The chemical problem at this site on ComK, a Staphylococcus competence protein, was a long, mostly helical surface that mixed exposed leucines, isoleucines and tyrosines with lysines, glutamates and polar loops. A binder had to cover the greasy parts without stranding the polar groups beside them.

The target sequence: MLKIVIYYLEQFNKSYTQQLKLAKRLLSINKLVPIYISKDIILFPIKHQRAPIQIYFNAQRIIGLTSSQNKTIIIFDNSVQCIVDEPYILVYKKWQESILLAYLINKTTSFH

The starting design, an 85-residue, three-helix minibinder: MKKLEKKFNKKMNKLLKAFIKALDNSDDPDEVLETFYKKSYETKKKYYEKFKKSDSDFTEEQEEQMEAYFETEEKILKRFKKRRR

Computed backbone of the complex, before any changes:
């Protein structure tokens, strides 16, 4: 998953290290940081990097979240659904952080 | 459960909309972000307690995860107070 994130960043002439620093600074967070690739692609991780599988989701494709038996169902704009073994509030928080990042980046760049 | 989830979603969406509006009208993004984090922390903590009451399926591991998360949020809010000096 991380190799795919780095590949996408390189396609947009961006560095993983730089985007990580940017998101940490703008959001004032240190862990599970979303990665801004473009206005249409903002990837946030589910689970810590120490988990056996780290999965990234594109926040810009999510239209909703709902819970099922203490798991979270992520609903995408193409009607695909993904179930993650994380509490609803935590997934919601990660999704919102990605949206905040988009607006914070836009605030700093849209005044050219 | 679904009623509480819907109420939580409405409250959090309202906070996001307020953040967007305040960000557009402010020269101080850090102040806008701090306000959002304060209000969202209060909302998430309130609704976590409500979810626990209505849903006995939270595992001990999930409760520890949520408690660690709230501790992290408190540290973020403390960092904003330091920056104001």
């Amino acid at each position: 998953m991380l190799k795919i994130v780095i590949y996408y960043l390189e396609q947009f002439n961006k560095s993983y290290t730089q985007q990580l620093k940017l998101a940490k600074r703008l959001l004032s967070i240190n862990k599970l940081v979303p990665i801004y690739i473009s206005k249409d692609i903002i990837l946030f991780p589910i689970k810590h990097q120490r988990a056996p599988i780290q999965i990234y989701f594109n926040a810009q494709r999510i239209i909703g979240l709902t819970s099922s038996q203490n798991k979270t169902i992520i609903i995408f704009d193409n009607s695909v659904q993904c179930i993650v073994d994380e509490p609803y509030i935590l997934v919601y928080k990660k999704w919102q952080e990605s949206i905040l990042l988009a607006y914070l980046i836009n605030k700093t760049t849209s005044f050219h | 459960m679904k009623k509480l989830e819907k109420k939580f979603n409405k409250k959090m969406n309202k906070l996001l909309k307020a953040f967007i509006k305040a960000l557009d009208n402010s020269d101080d993004p850090d102040e806008v972000l701090e306000t959002f984090y304060k209000k969202s922390y209060e909302t998430k903590k309130k609704y976590y307690e409500k979810f626990k009451k209505s849903d006995s399926d939270f595992t001990e591991e999930q409760e520890e995860q949520m408690e660690a998360y709230f501790e992290t949020e408190e540290k973020i809010l403390k960092r904003f107070k330091k920056r104001r000096r």

Every structure and every effect on binding here was computed, not measured.

## Step 1: K44 and S56

K44→G removed a helix 2 side chain lying against target I89, and S56→V replaced a loop serine with no lasting partner. Predicted binding improved, and both changes were carried forward. V56 settled against target N70, while binder S40 gained hydrogen bonds to target K93. Either the new packing or the removal of a positive charge near K93 may have helped.

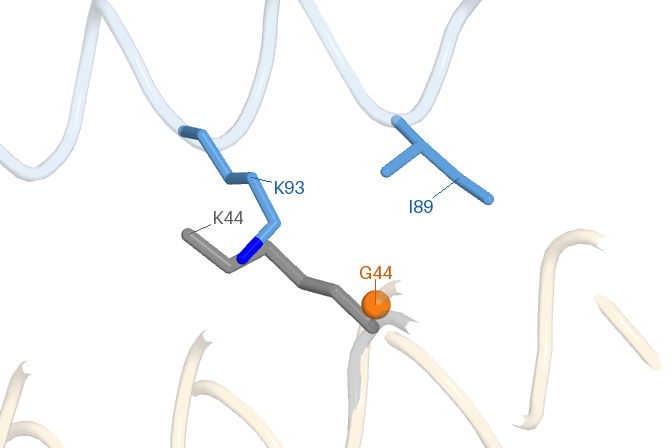
K44→G beside target I89 and K93, with the old side chain gray, the new one orange and the target blue. These views use one predicted model apiece and draw its polar contacts as dashes; the text goes by what most predictions agree on, which may be fewer bonds.

## Step 2: E5, N9 and F36

On helix 1, E5→Q altered a hydrogen-bond partner of target T66 and S67, and N9→D one of target Y88. On helix 2, F36→Y extended a ring covering target L100. The design ranked about the same and was not kept. Those contacts survived and Y36 hydrogen-bonded to target Q96, suggesting roughly equivalent replacements.

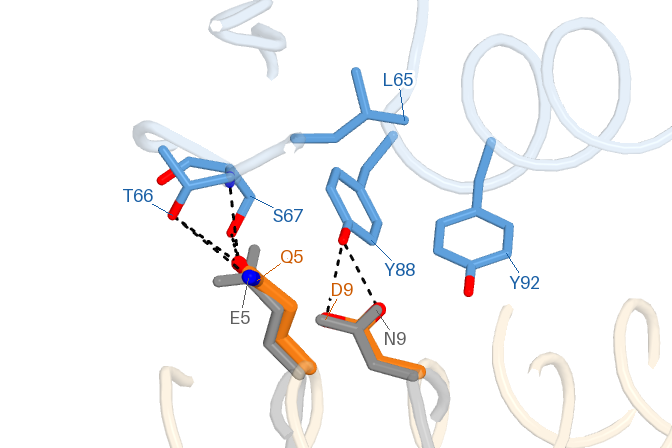
E5→Q and N9→D near target T66, S67, Y88 and Y92.

## Step 3: E5, L16 and L33

E5→D shortened that same glutamate, L16→D charged a helix 1 contact with target I99, and L33→M replaced a helix 2 contact with target L27 and L104. Predicted binding was much weaker. D5 lost the hydrogen bonds, D16 turned to target Y92, and M33 met target Y103. Shorter reach and a carboxylate on a nonpolar face were both plausible causes.

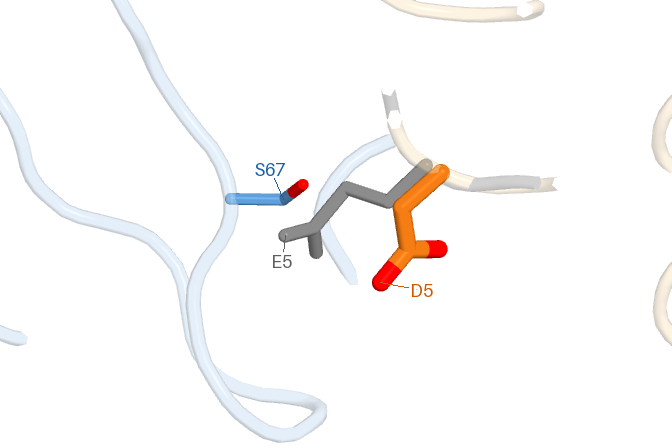
E5→D by target S67, with the old binder overlaid on the new pose.

## Step 4: P29 and F80

P29→L changed a helix 2 proline that grazed target L104 and K107, and F80→L a helix 3 ring resting on target S28. Predicted binding was essentially unchanged, so neither was retained. L80 still met S28, L29 lay against K107, and binder D27 formed a salt bridge to that lysine, without evident net benefit.

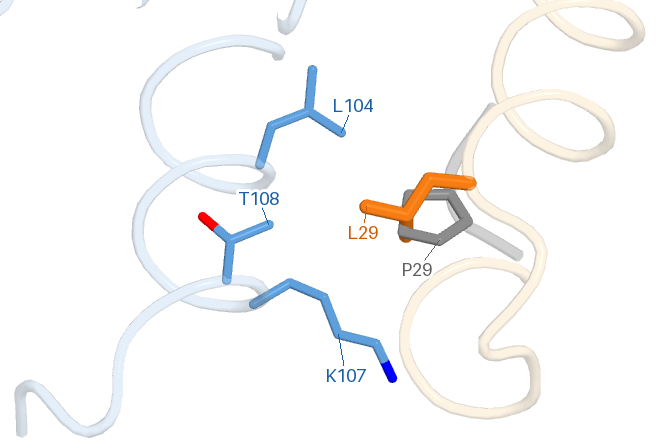
P29→L near target L104, K107 and T108.

## Step 5: Q62, Y69 and R83

Helix 3 received Q62→R, Y69→R and R83→I. The glutamine had hydrogen-bonded to target N70 and D85, the tyrosine had covered target L90 and K93, and the arginine had hydrogen-bonded to target S28. This variant ranked far worse. The binder shifted, leaving all three positions beside different partners, probably because helix 3 had lost its anchoring contacts.

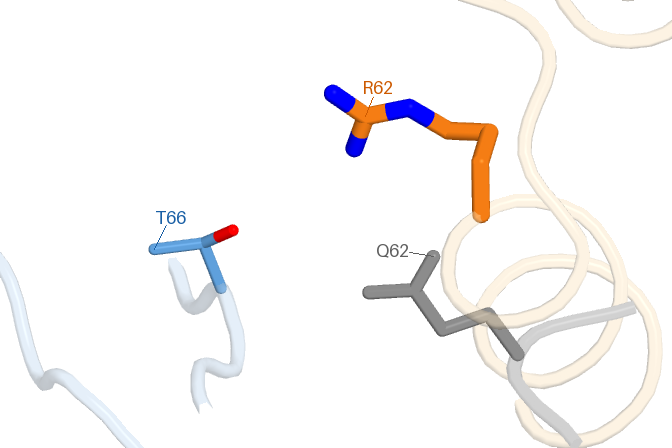
Q62→R near target T66, with the old binder superposed on the new pose.

## Step 6: L23 and Q65

L23→K charged a helix 1 leucine nestled among target Y103, L104 and K107, while Q65→D replaced a helix 3 glutamine skimming the region of target E86. The result was a much poorer predicted binder. D65 found a salt bridge to target K47, but K23 held nothing steadily and the pose moved. Lost hydrophobic packing or an acid near E86 could have been responsible.

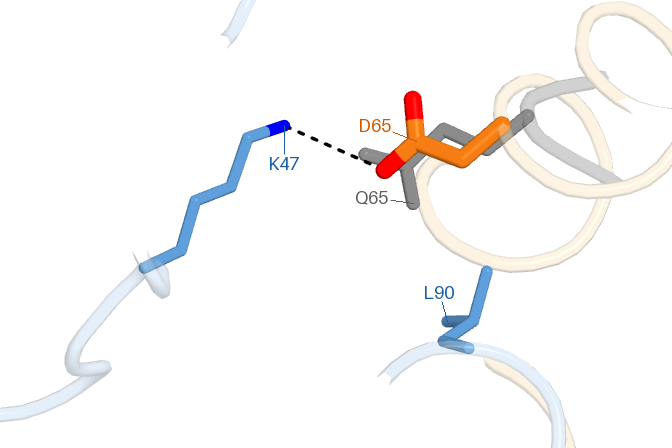
Q65→D with target K47 and L90, the old binder overlaid on the new pose.

## Step 7: L23, T59 and I76

L23→Y put a ring at that same leucine's site, T59→G trimmed a loop residue brushing target N70, and I76→L reshaped a helix 3 contact with target I29. The ranking hardly moved, and the best design so far stood. Y23 kept the leucine's packing partners, and L76 touched target S28 and I29, so the nonpolar cover apparently remained adequate.

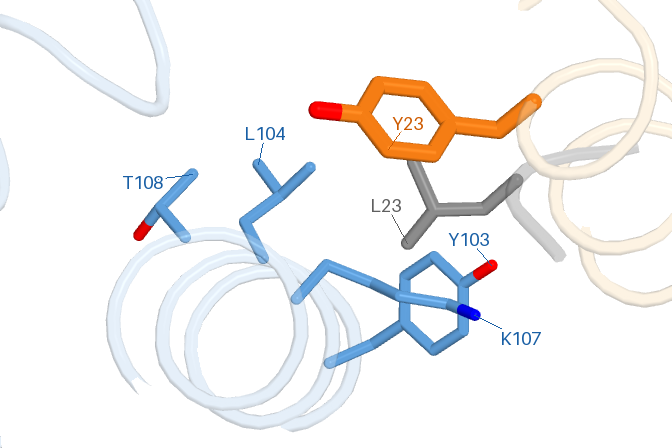
L23→Y among target Y103, L104, K107 and T108.

## Step 8: K2, Y37 and D57

K2→R altered a helix 1 residue lightly touching target S67. It came with Y37→A on helix 2 and D57→R in the following loop, where the originals hydrogen-bonded to the target's L27 backbone and N70, respectively. Predicted binding was sharply reduced. The binder moved, and none of the replacements made a stable contact. Losing those hydrogen bonds may have unseated it.

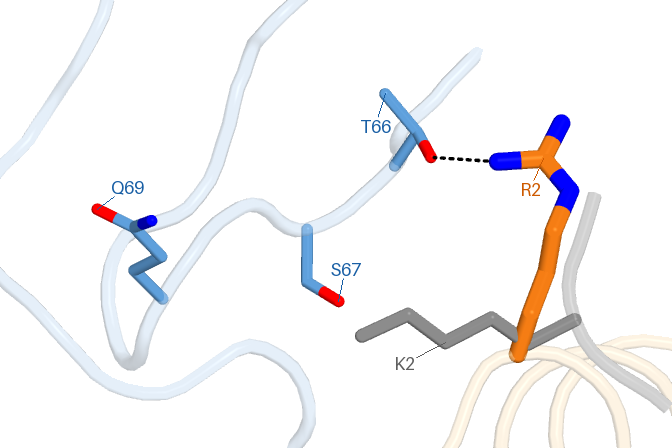
K2→R near target T66, S67 and Q69.

## Step 9: F8, N13 and L23

On helix 1, F8→D replaced a ring set against target Y88, I89 and Y92, N13→D changed a hydrogen-bond partner of Y92, and L23→Y returned. The design underperformed badly in silico. D8 disengaged and D13 only brushed Y92. Since Y23 had been tolerated earlier, the acids facing this aromatic patch were the likelier cause.

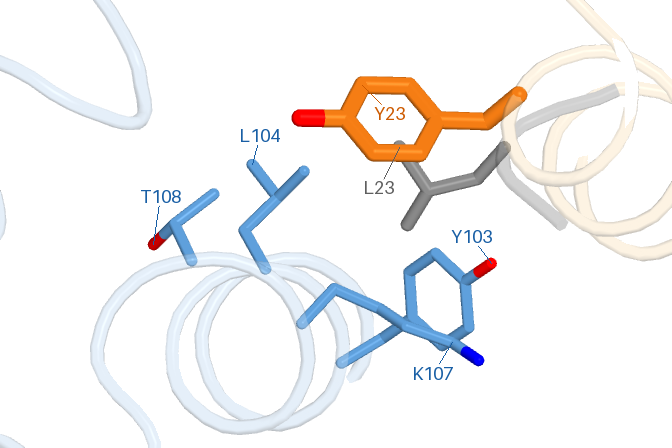
L23→Y beside target Y103, L104 and K107.

## Step 10: K2 and L33

K2→T shortened the lysine near target S67, and L33→K charged the leucine touching target L27 and L104. Predicted binding stayed about level, and both were set aside. T2 had no regular partner, while K33 hydrogen-bonded to the backbone of target L26. Both positions seemed peripheral enough to accept such changes.

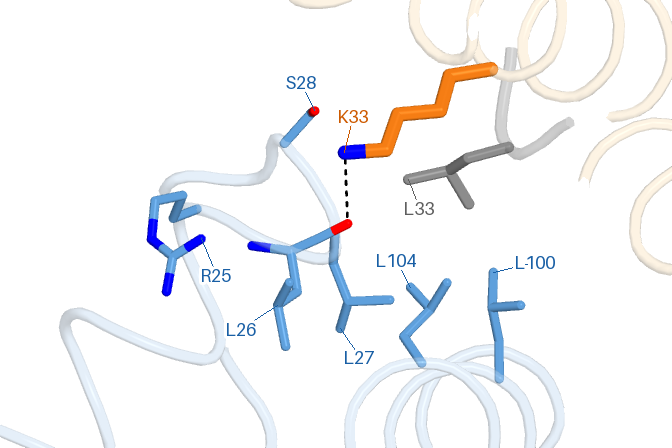
L33→K near target L26, L27, L100 and L104.

## Step 11: Y37 and S40

On helix 2, Y37→G and S40→L removed side chains that hydrogen-bonded to target L27 and K93, respectively. The pair ranked far worse. G37 lost contact, L40 scarcely reached K93, and binder M12 and L16 lost contacts too. Removing the tyrosine was again a suspect, though glycine's poor helix propensity or leucine's bulk could also have contributed.

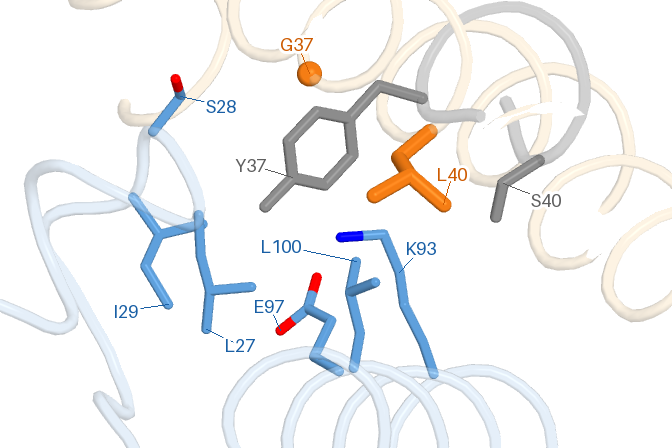
Y37→G and S40→L facing target L27, K93, E97 and L100.

## Step 12: P29, F70 and T72

P29→L revisited the proline near target K107, now with F70→A and T72→D at helix 3 positions that had no persistent target contact. This design outperformed the best so far in silico, and all three changes were kept. L29 and binder D27 engaged K107 again, and D72 formed a salt bridge with target K31. Because P29→L had brought no gain in step 4, the K31 bridge was an attractive explanation, although it was never isolated.

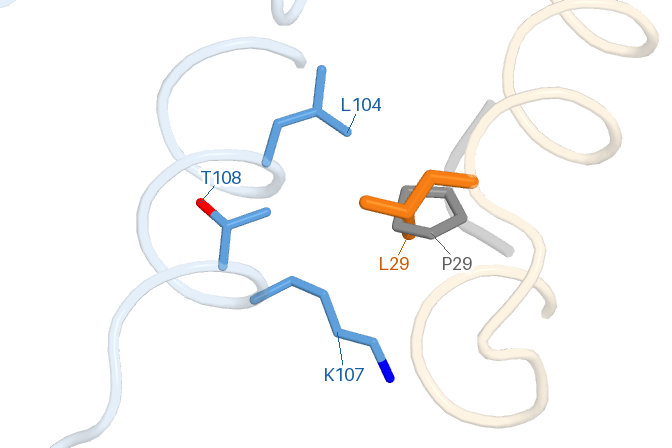
P29→L alongside target L104, K107 and T108.

## Step 13: K7, F19 and L23

Helix 1 took K7→Q, F19→H and L23→I. K7 had been free of the target, F19 had covered target L100 and L104, and L23 had met target Y103 and K107. Predicted binding was greatly reduced. Q7 and H19 made no lasting contact, whereas I23 still packed against the target. A polar imidazole probably substituted poorly for the phenyl ring over those leucines.

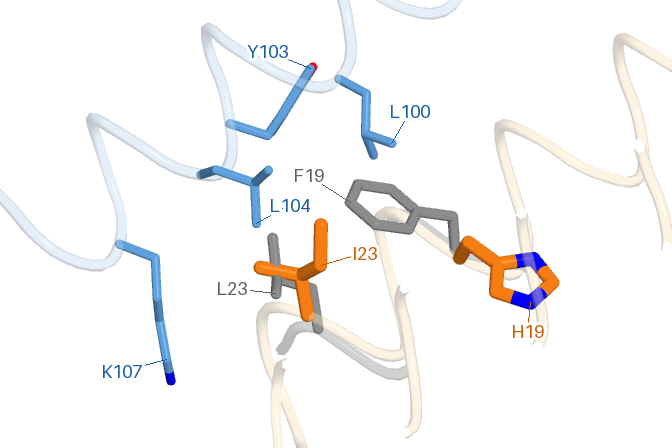
F19→H and L23→I by target L100, Y103, L104 and K107.

## Step 14: Y48 and Q65

Y48→L on helix 2 and Q65→E on helix 3 changed residues in glancing contact with target I89 and E86, respectively. The variant ranked worse. L48 remained marginal, but E65 placed its negative charge close to E86, making repulsion the likeliest reason.

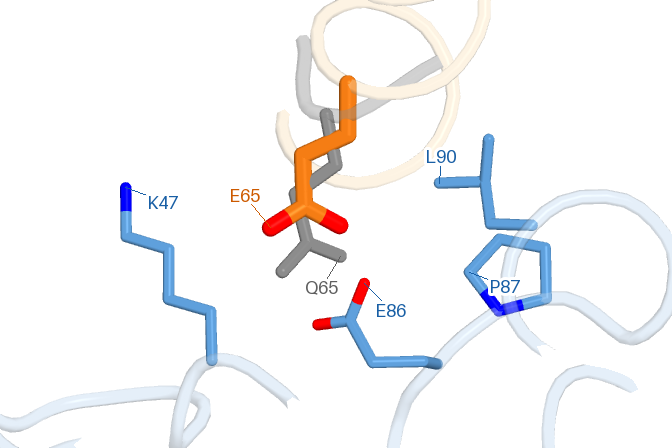
Q65→E near target K47, E86, P87 and L90.

## Step 15: L23, D24 and F36

L23→I and D24→E altered the end of helix 1 beside target K107, and F36→Y the ring on target Q96 and L100. Predicted binding was neither clearly stronger nor weaker, so nothing was adopted. I23 retained target Y103, and Y36 again hydrogen-bonded to Q96. This tolerance of isoleucine strengthened the case against F19→H in step 13.

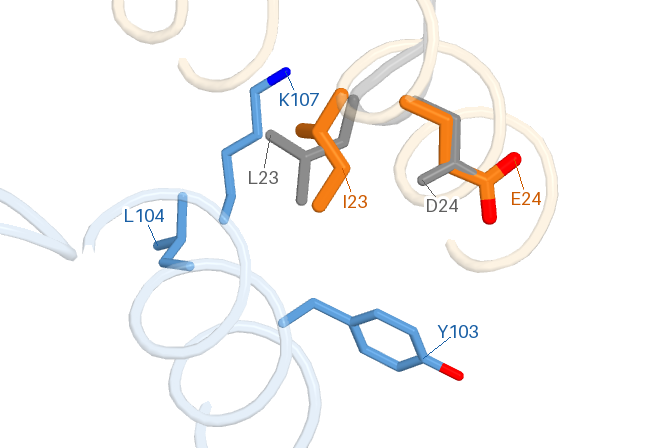
L23→I and D24→E beside target Y103, L104 and K107.

## Step 16: F36, Q65 and M66

F36→I removed that same ring, Q65→R lengthened the residue near target E86, and M66→F enlarged a helix 3 contact with target P87 and I89. This was a far poorer predicted binder, although R65 formed a salt bridge with E86 and F66 added target L90. Both I36 and binder M12 lost target Q96, hinting that the local gains came at the expense of the central fit.

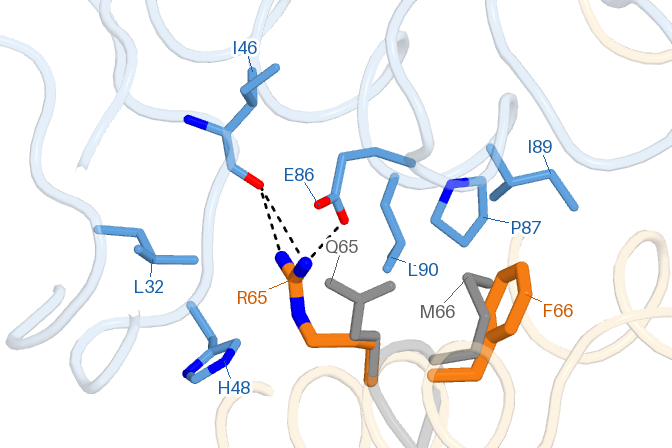
Q65→R and M66→F among target H48, E86, P87, I89 and L90.

## The final design

The best design came from step 12, carried P29→L, K44→G, S56→V, F70→A and T72→D, and ranked better than the start, with a confidently predicted interface.

Its sequence: MKKLEKKFNKKMNKLLKAFIKALDNSDDLDEVLETFYKKSYETGKKYYEKFKKSDVDFTEEQEEQMEAYAEDEEKILKRFKKRRR

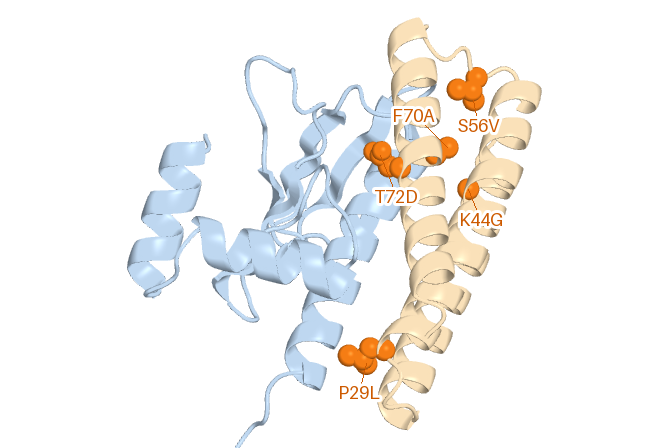
The final complex, with the target pale blue, the binder pale orange and side chains that differ from the start as orange spheres.

## What ComK wanted from a binder

Because changes came in groups, individual roles remained inferences. The predictions favored a hydrophobic stripe on binder helix 1, with F8, M12, L16 and F19 following the target from Y88 to L104. Binder position 23 accepted leucine, isoleucine or tyrosine, and position 36 either phenylalanine or tyrosine.

Around that core they favored polar side chains with suitable reach: glutamate or glutamine at binder position 5 for target T66 and S67, Y37 for the target's L27 backbone, and Q62 for target N70 and D85. The predicted gains came with glycine at 44, valine at 56 and an acid at 72 facing target K31, while positions 2 and 33 looked permissive.

The predictions argued against charged or strongly polar residues in the stripe, stripping the ring from 36 or 37, replacing helix 3's anchors together, and placing an acid at 65 beside target E86. New salt bridges at the rim did not rescue designs that had lost contacts in the middle.